Biochemist: A lone tyrosine stands among the leucines and arginines of this site on the anti-sigma F factor antagonist from Bacillota.

The target sequence is: MDWETRTVDGVLVVRLNGEIDLNTCDVLRSELDRLLKLYNSPHLVLNLGDVTFVDSSGLGVILGRYRQLTEENRRLAIVGLQPQVKRAFELSGLLRVIRVYASEDEAIAGVSKEVTA

The starting minibinder is: MSVFERLEEYAEEAEEALEEKNWDKASKVIFKFFDELIEFAEEKGLEELKEEAEFFIEYFSKYAEEADDKYAGEYEMMYDLVKIYLKRYKKYE

Predicted structure:
Amino acid sequence: MDWETRTVDGVLVVRLNGEIDLNTCDVLRSELDRLLKLYNSPHLVLNLGDVTFVDSSGLGVILGRYRQLTEENRRLAIVGLQPQVKRAFELSGLLRVIRVYASEDEAIAGVSKEVTA
Amino acid sequence: MSVFERLEEYAEEAEEALEEKNWDKASKVIFKFFDELIEFAEEKGLEELKEEAEFFIEYFSKYAEEADDKYAGEYEMMYDLVKIYLKRYKKYE
């Protein structure tokens, strides 16, 4: 599992690929925590367009980051869910909690706008 | 006691139960949180919130039937949702 990072106007964009599961979720958790601390960017966009599989362990990592950011008045958005990954999010209910956008530009705009929820 | 104060108490009780690994107590308190959230949503006319809370009660009910260490991750996810909803709706306090 590899990732790429960039920052845009206070938004940390992390692009992931491969599988997010029991075997990879601890590394993903540690790296996201490191990146969020390293980059003083208030908001996070996760691009999952090249992620081919997510299980409950991976969903837990993503939700835990969403909760952490939410407690700090920071936002998390997702970009690109392959059909099988989207189904995992639907079955867990996380699409009711975390906003998904079609592109990084839309997600960056979405997390940057003041929308009290 | 206000609805929001009851929700805060349930969230604190859930946190304590999870720290003790008392999965039975944690799940019961988390369901009380969402039951109370449904009542709040009905009173405020927040139909989307009501539907979300009902979904999570149904989704997590299968993990509450058997309080088991193997579901520790699921109980933690339930608690994360409690904190998310508590923060999201504190503004109605």

Where do they meet?

Structural biologist: The binder's third helix lies against the target from L91 to V97, while its fourth covers target L63, Y66, R67 and T70 and also reaches V97. Every structure and every shift in binding here comes from prediction, not measurement.

Biochemist: Take the starting design as the incumbent, the best so far, on which each mutant is built. What does E74→L do?

Structural biologist: It scores far below the incumbent. Binder E74, on the fourth helix, only grazes target S56, and the leucine mutant cannot be placed reliably on the target. So faint a contact does not explain the drop.

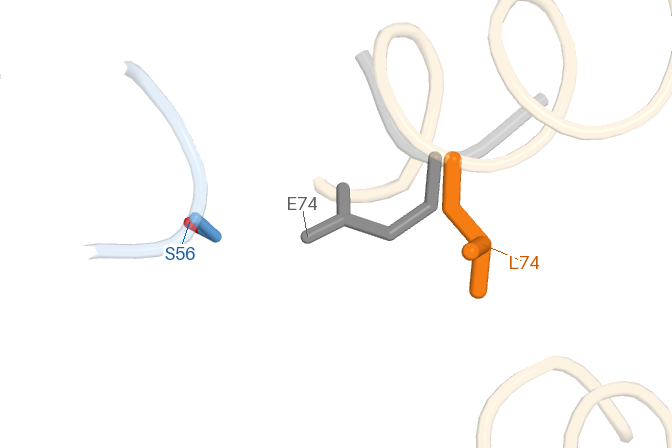
E74→L near target S56, laid onto the earlier pose, with the old side chain gray, the new one orange and target residues blue. Only one of the repeated predictions is pictured each time, with dashes for its possible hydrogen bonds; a bond that most other predictions lack is treated as absent in the text.

Biochemist: And I84→L, on the same helix?

Structural biologist: That mutant is expected to be a much weaker binder. The isoleucine nestles among target L63, Y66, R67 and V97; with leucine, no dependable complex emerges. The two are equal in size, so the position of the branch probably matters to the fit.

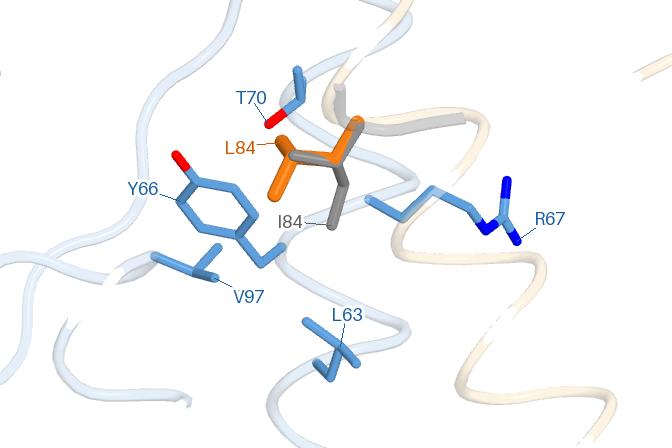
I84→L on the earlier pose, with target L63, Y66, R67, T70 and V97.

Biochemist: What about R88→V, a turn further along?

Structural biologist: It scores far below the incumbent. Binder R88 hydrogen-bonds to target Y66, that lone tyrosine, and to the backbone of target V97. A valine side chain can make neither bond, which may be why the mutant's placement is uncertain.

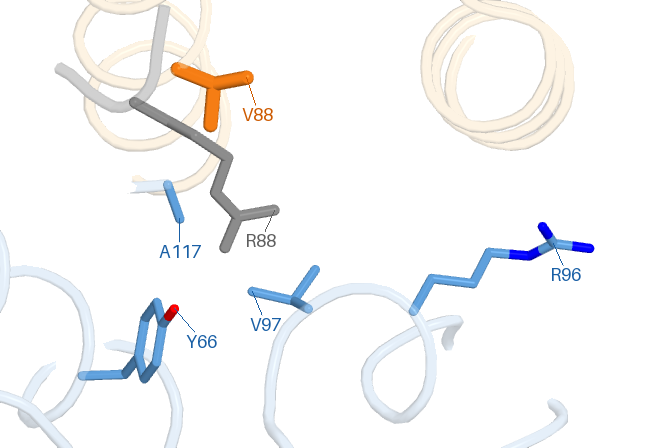
R88→V on the earlier pose, with target Y66, R96, V97 and A117.

Biochemist: How does R88→E compare?

Structural biologist: It too is expected to bind much more weakly than the incumbent, and has no convincing docked arrangement. Glutamate is polar, but it is shorter, oppositely charged and unable to donate a hydrogen bond to a backbone carbonyl. Polarity alone seems insufficient.

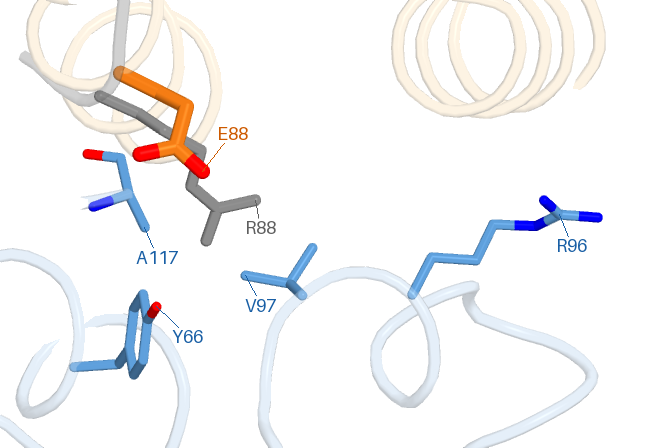
R88→E on the earlier pose, with target Y66, R96, V97 and A117.

Biochemist: What happens with L81→A?

Structural biologist: The mutant scores far below the incumbent. Binder L81, on the fourth helix, rests against target L63 and V97. Alanine presumably leaves a gap in that hydrophobic patch, though the mutant's pose is too doubtful to confirm it.

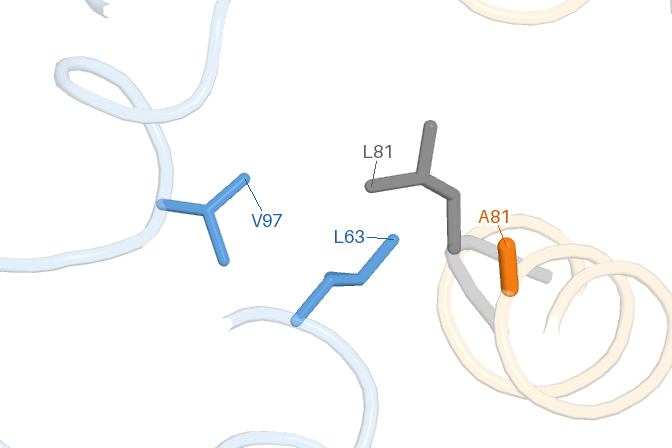
L81→A, with target L63 and V97.

Biochemist: And F56→Q, on the third helix?

Structural biologist: A weaker binder is expected. The phenylalanine lies against target G93 and V97, while the glutamine mutant finds no settled position. Glycine leaves its backbone exposed, and a flat ring probably covers that surface better than a flexible amide.

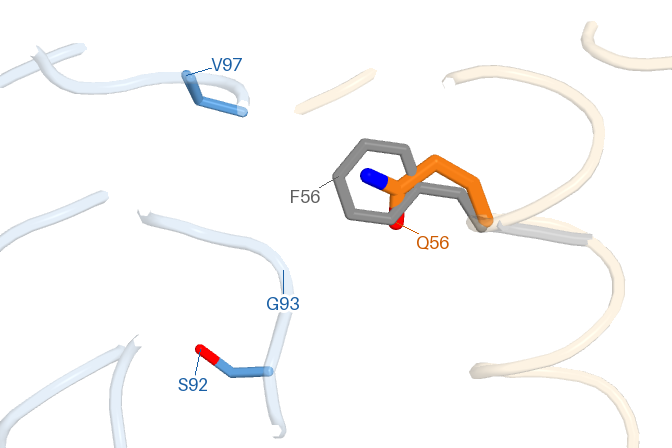
F56→Q on the earlier pose, with target S92, G93 and V97.

Biochemist: What does G73→A do?

Structural biologist: It scores above the starting design and becomes the incumbent. Neither residue touches the target consistently, so contacts do not explain the gain. Alanine favors helices more than glycine does, and may steady the binder's fourth helix.

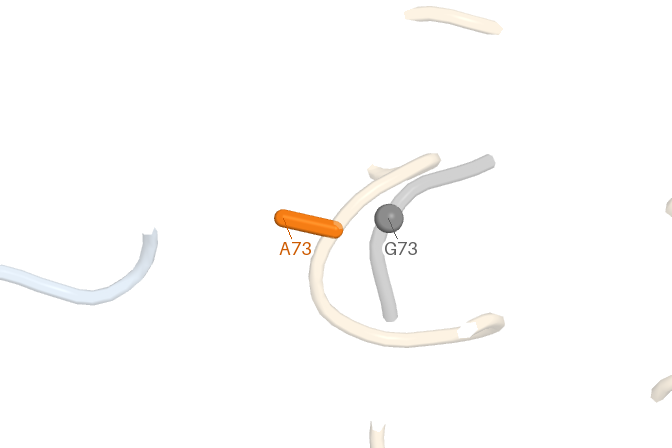
G73→A, with no target residue close enough to be drawn.

Biochemist: With that alanine in place, what about E52→D?

Structural biologist: This mutant is expected to be a much stronger binder, and the change is kept. Binder E52, on the third helix, already leans on target R96; aspartate retains that contact and adds a salt bridge. The charge is the same, so the shorter side chain probably holds its carboxylate in a better position.

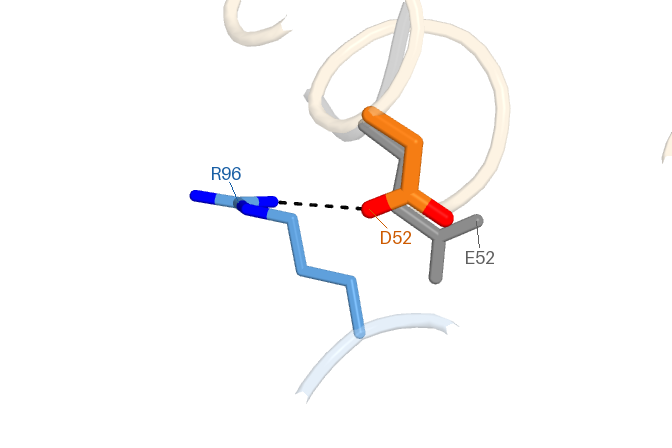
E52→D, with target R96.

Biochemist: The incumbent now carries E52→D/G73→A. How does R88→L fare?

Structural biologist: It scores far below. Arginine's hydrogen bonds to target Y66 and the V97 backbone give way to glancing contact with target Y66 and T70, and binder M77 loses its hold on target L94. Taken with valine and glutamate, this suggests that the position needs a long hydrogen-bond donor.

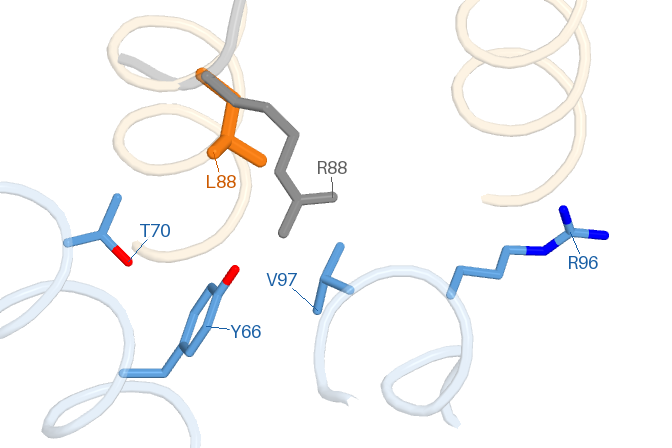
R88→L, with target Y66, T70, R96 and V97.

Biochemist: And E51→M, on the third helix?

Structural biologist: Much weaker binding is expected. Binder E51 merely brushes target R96, and with methionine the complex becomes uncertain. Losing a negative charge near that arginine might matter, but the contacts alone do not account for it.

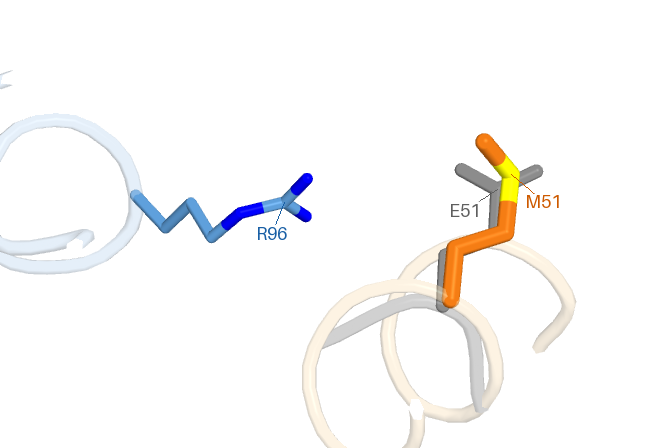
E51→M on the earlier pose, with target R96.

Biochemist: What comes of M77→V?

Structural biologist: It scores far below the incumbent. From the fourth helix, binder M77 now reaches target L59, G60, L63 and L94, whereas the valine mutant has no trustworthy pose. Valine is likely too short to span that patch, and it also suits helices less well.

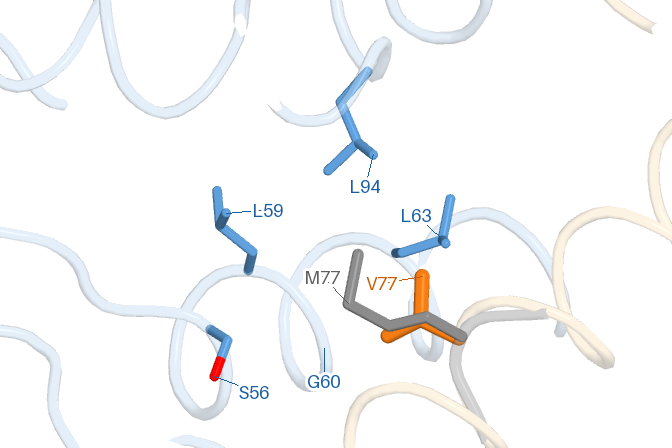
M77→V on the earlier pose, with target S56, L59, G60, L63 and L94.

Biochemist: How about Y59→F?

Structural biologist: It scores about level with the incumbent, so tyrosine stays. On the third helix, the tyrosine touches target L91 and S92, while phenylalanine keeps only S92. The hydroxyl and the L91 contact appear to contribute little.

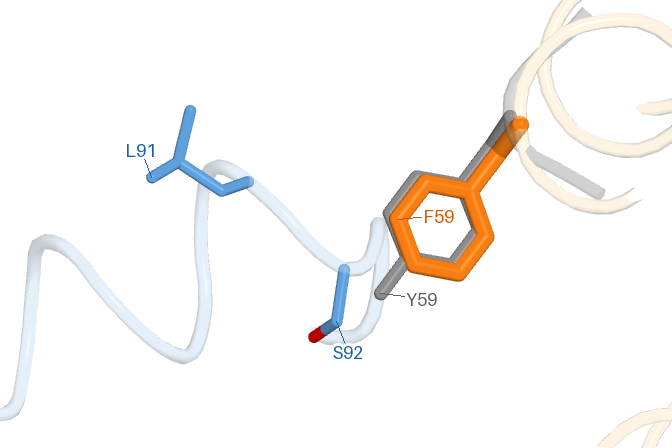
Y59→F, with target L91 and S92.

Biochemist: What does F56→Q do in the E52→D/G73→A background?

Structural biologist: Here it is expected to be a much weaker binder. The ring's packing against target G93 and V97 is replaced by a light touch on S92 and G93. Binder M77 also loses target L94, and binder Y85 loses target V97, suggesting that the ring helps seat the fourth helix as well.

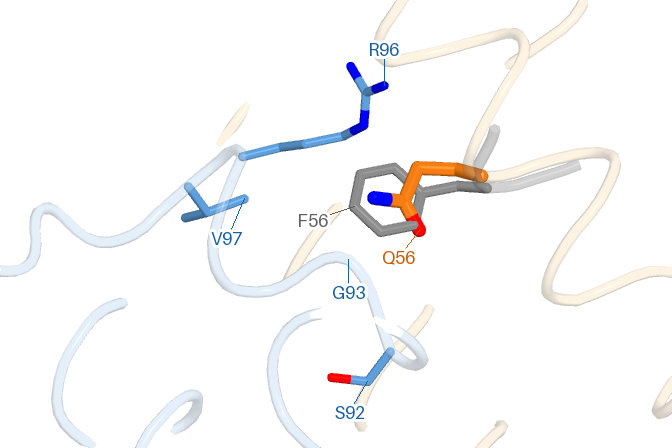
F56→Q, with target S92, G93, R96 and V97.

Biochemist: And L81→F?

Structural biologist: That scores far below the incumbent. The leucine in this background rests on target L63, and phenylalanine extends to target G93, L94 and V97 too. However, binder M77 parts from target L94, and binder K87 from target E71. The ring may crowd its neighbors; given the alanine result, a medium-sized side chain seems to fit best.

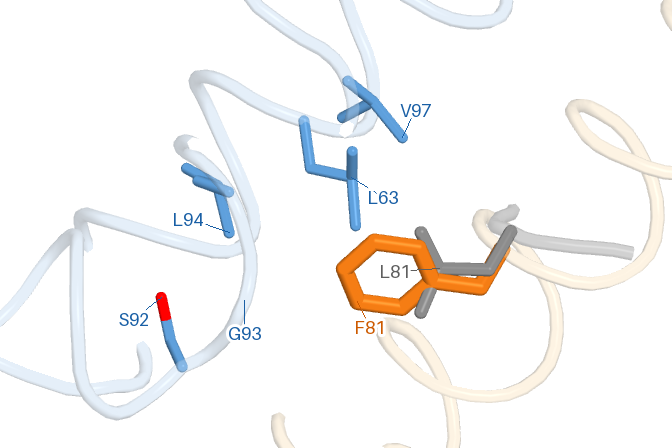
L81→F, with target L63, S92, G93, L94 and V97.

Biochemist: What about F55→R, on the third helix?

Structural biologist: The expectation is a much weaker binder. Phenylalanine covers target S92, G93 and R96; arginine keeps G93 and hydrogen-bonds to the backbone of target E90. Elsewhere, binder E48 gains packing and a salt bridge with target R96, and binder E74 settles against target S56, but binder K87 loses its contact with target E71 and its hydrogen bond to N73. The new interactions apparently cannot repay those lost.

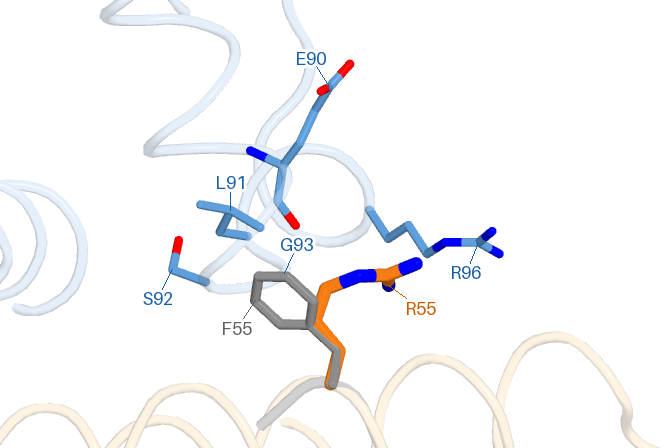
F55→R, with the old binder laid onto the new pose, beside target E90, L91, S92, G93 and R96.

Biochemist: How does D52→G fare?

Structural biologist: It scores far below the incumbent. Glycine removes the side chain that packs and pairs with target R96, and the binder's position becomes unclear. That fits a valuable salt bridge, although glycine may also loosen the helix.

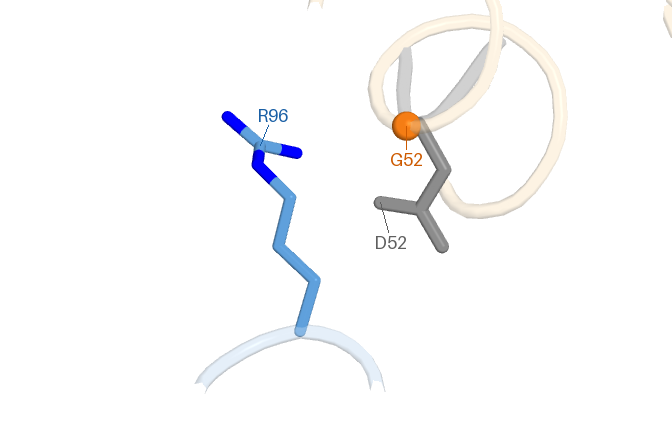
D52→G on the earlier pose, with target R96.

Biochemist: And F60→Y?

Structural biologist: It is expected to be a stronger binder and becomes the incumbent. Binder F60, on the third helix, has no lasting target contact, but tyrosine hydrogen-bonds to the backbone of target S92. Binder K91 also gains contact with target A117, while binder K87 loses target E71. The added hydroxyl plausibly supplies the gain by bridging to the target while preserving the ring.

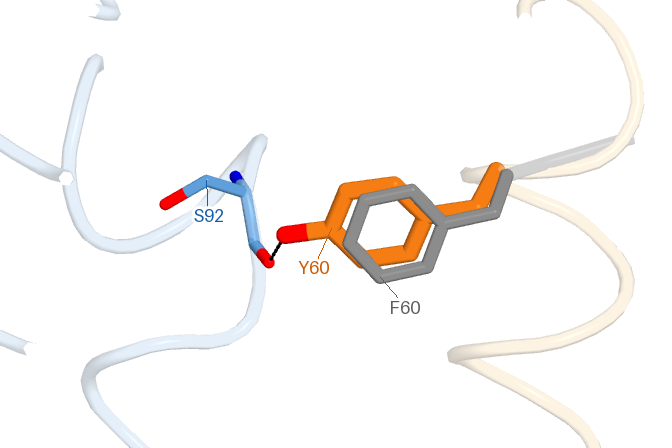
F60→Y, with target S92.

Biochemist: Which design comes out best overall?

Structural biologist: The one carrying E52→D/F60→Y/G73→A, which scores far above the start and has a confidently predicted interface.

Its sequence is: MSVFERLEEYAEEAEEALEEKNWDKASKVIFKFFDELIEFAEEKGLEELKEDAEFFIEYYSKYAEEADDKYAAEYEMMYDLVKIYLKRYKKYE

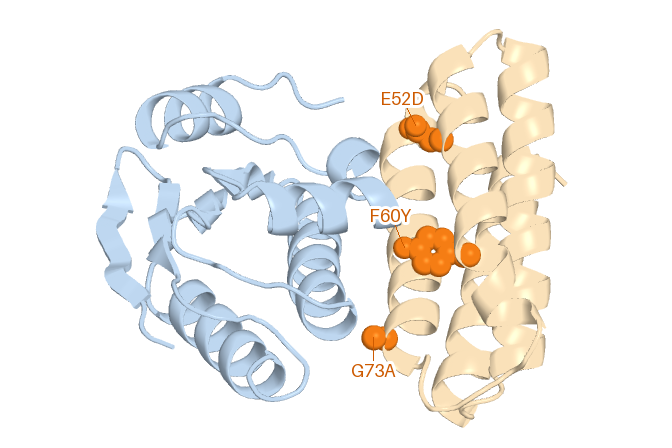
The final complex, with the target pale blue, the binder pale orange and the side chains of E52→D/F60→Y/G73→A as orange spheres.

Biochemist: So what does this target want from a binder?

Structural biologist: The predictions favor a closely fitted hydrophobic center with well-placed polar contacts around it. On the binder's fourth helix, that means a long, flexible M77, a medium-sized L81 and a beta-branched I84 around target L63, with R88 bonding to target Y66 and the V97 backbone. Alanine is preferred to glycine at binder position 73. Binder D80 pairs with target R67, though no mutant tests it.

On the third helix, they favor aspartate at 52 for target R96, aromatic rings at 55 and 56 over target G93, and tyrosine at 60 for the target's S92 backbone. Binder position 59 accepts either tyrosine or phenylalanine.

They argue against shrinking, enlarging or rebranching the central hydrophobic side chains, making binder F55 or F56 polar, and giving up the bonds of binder D52 or R88. They also disfavor the hydrophobic replacements tried at binder E51 and E74, however peripheral those glutamates look.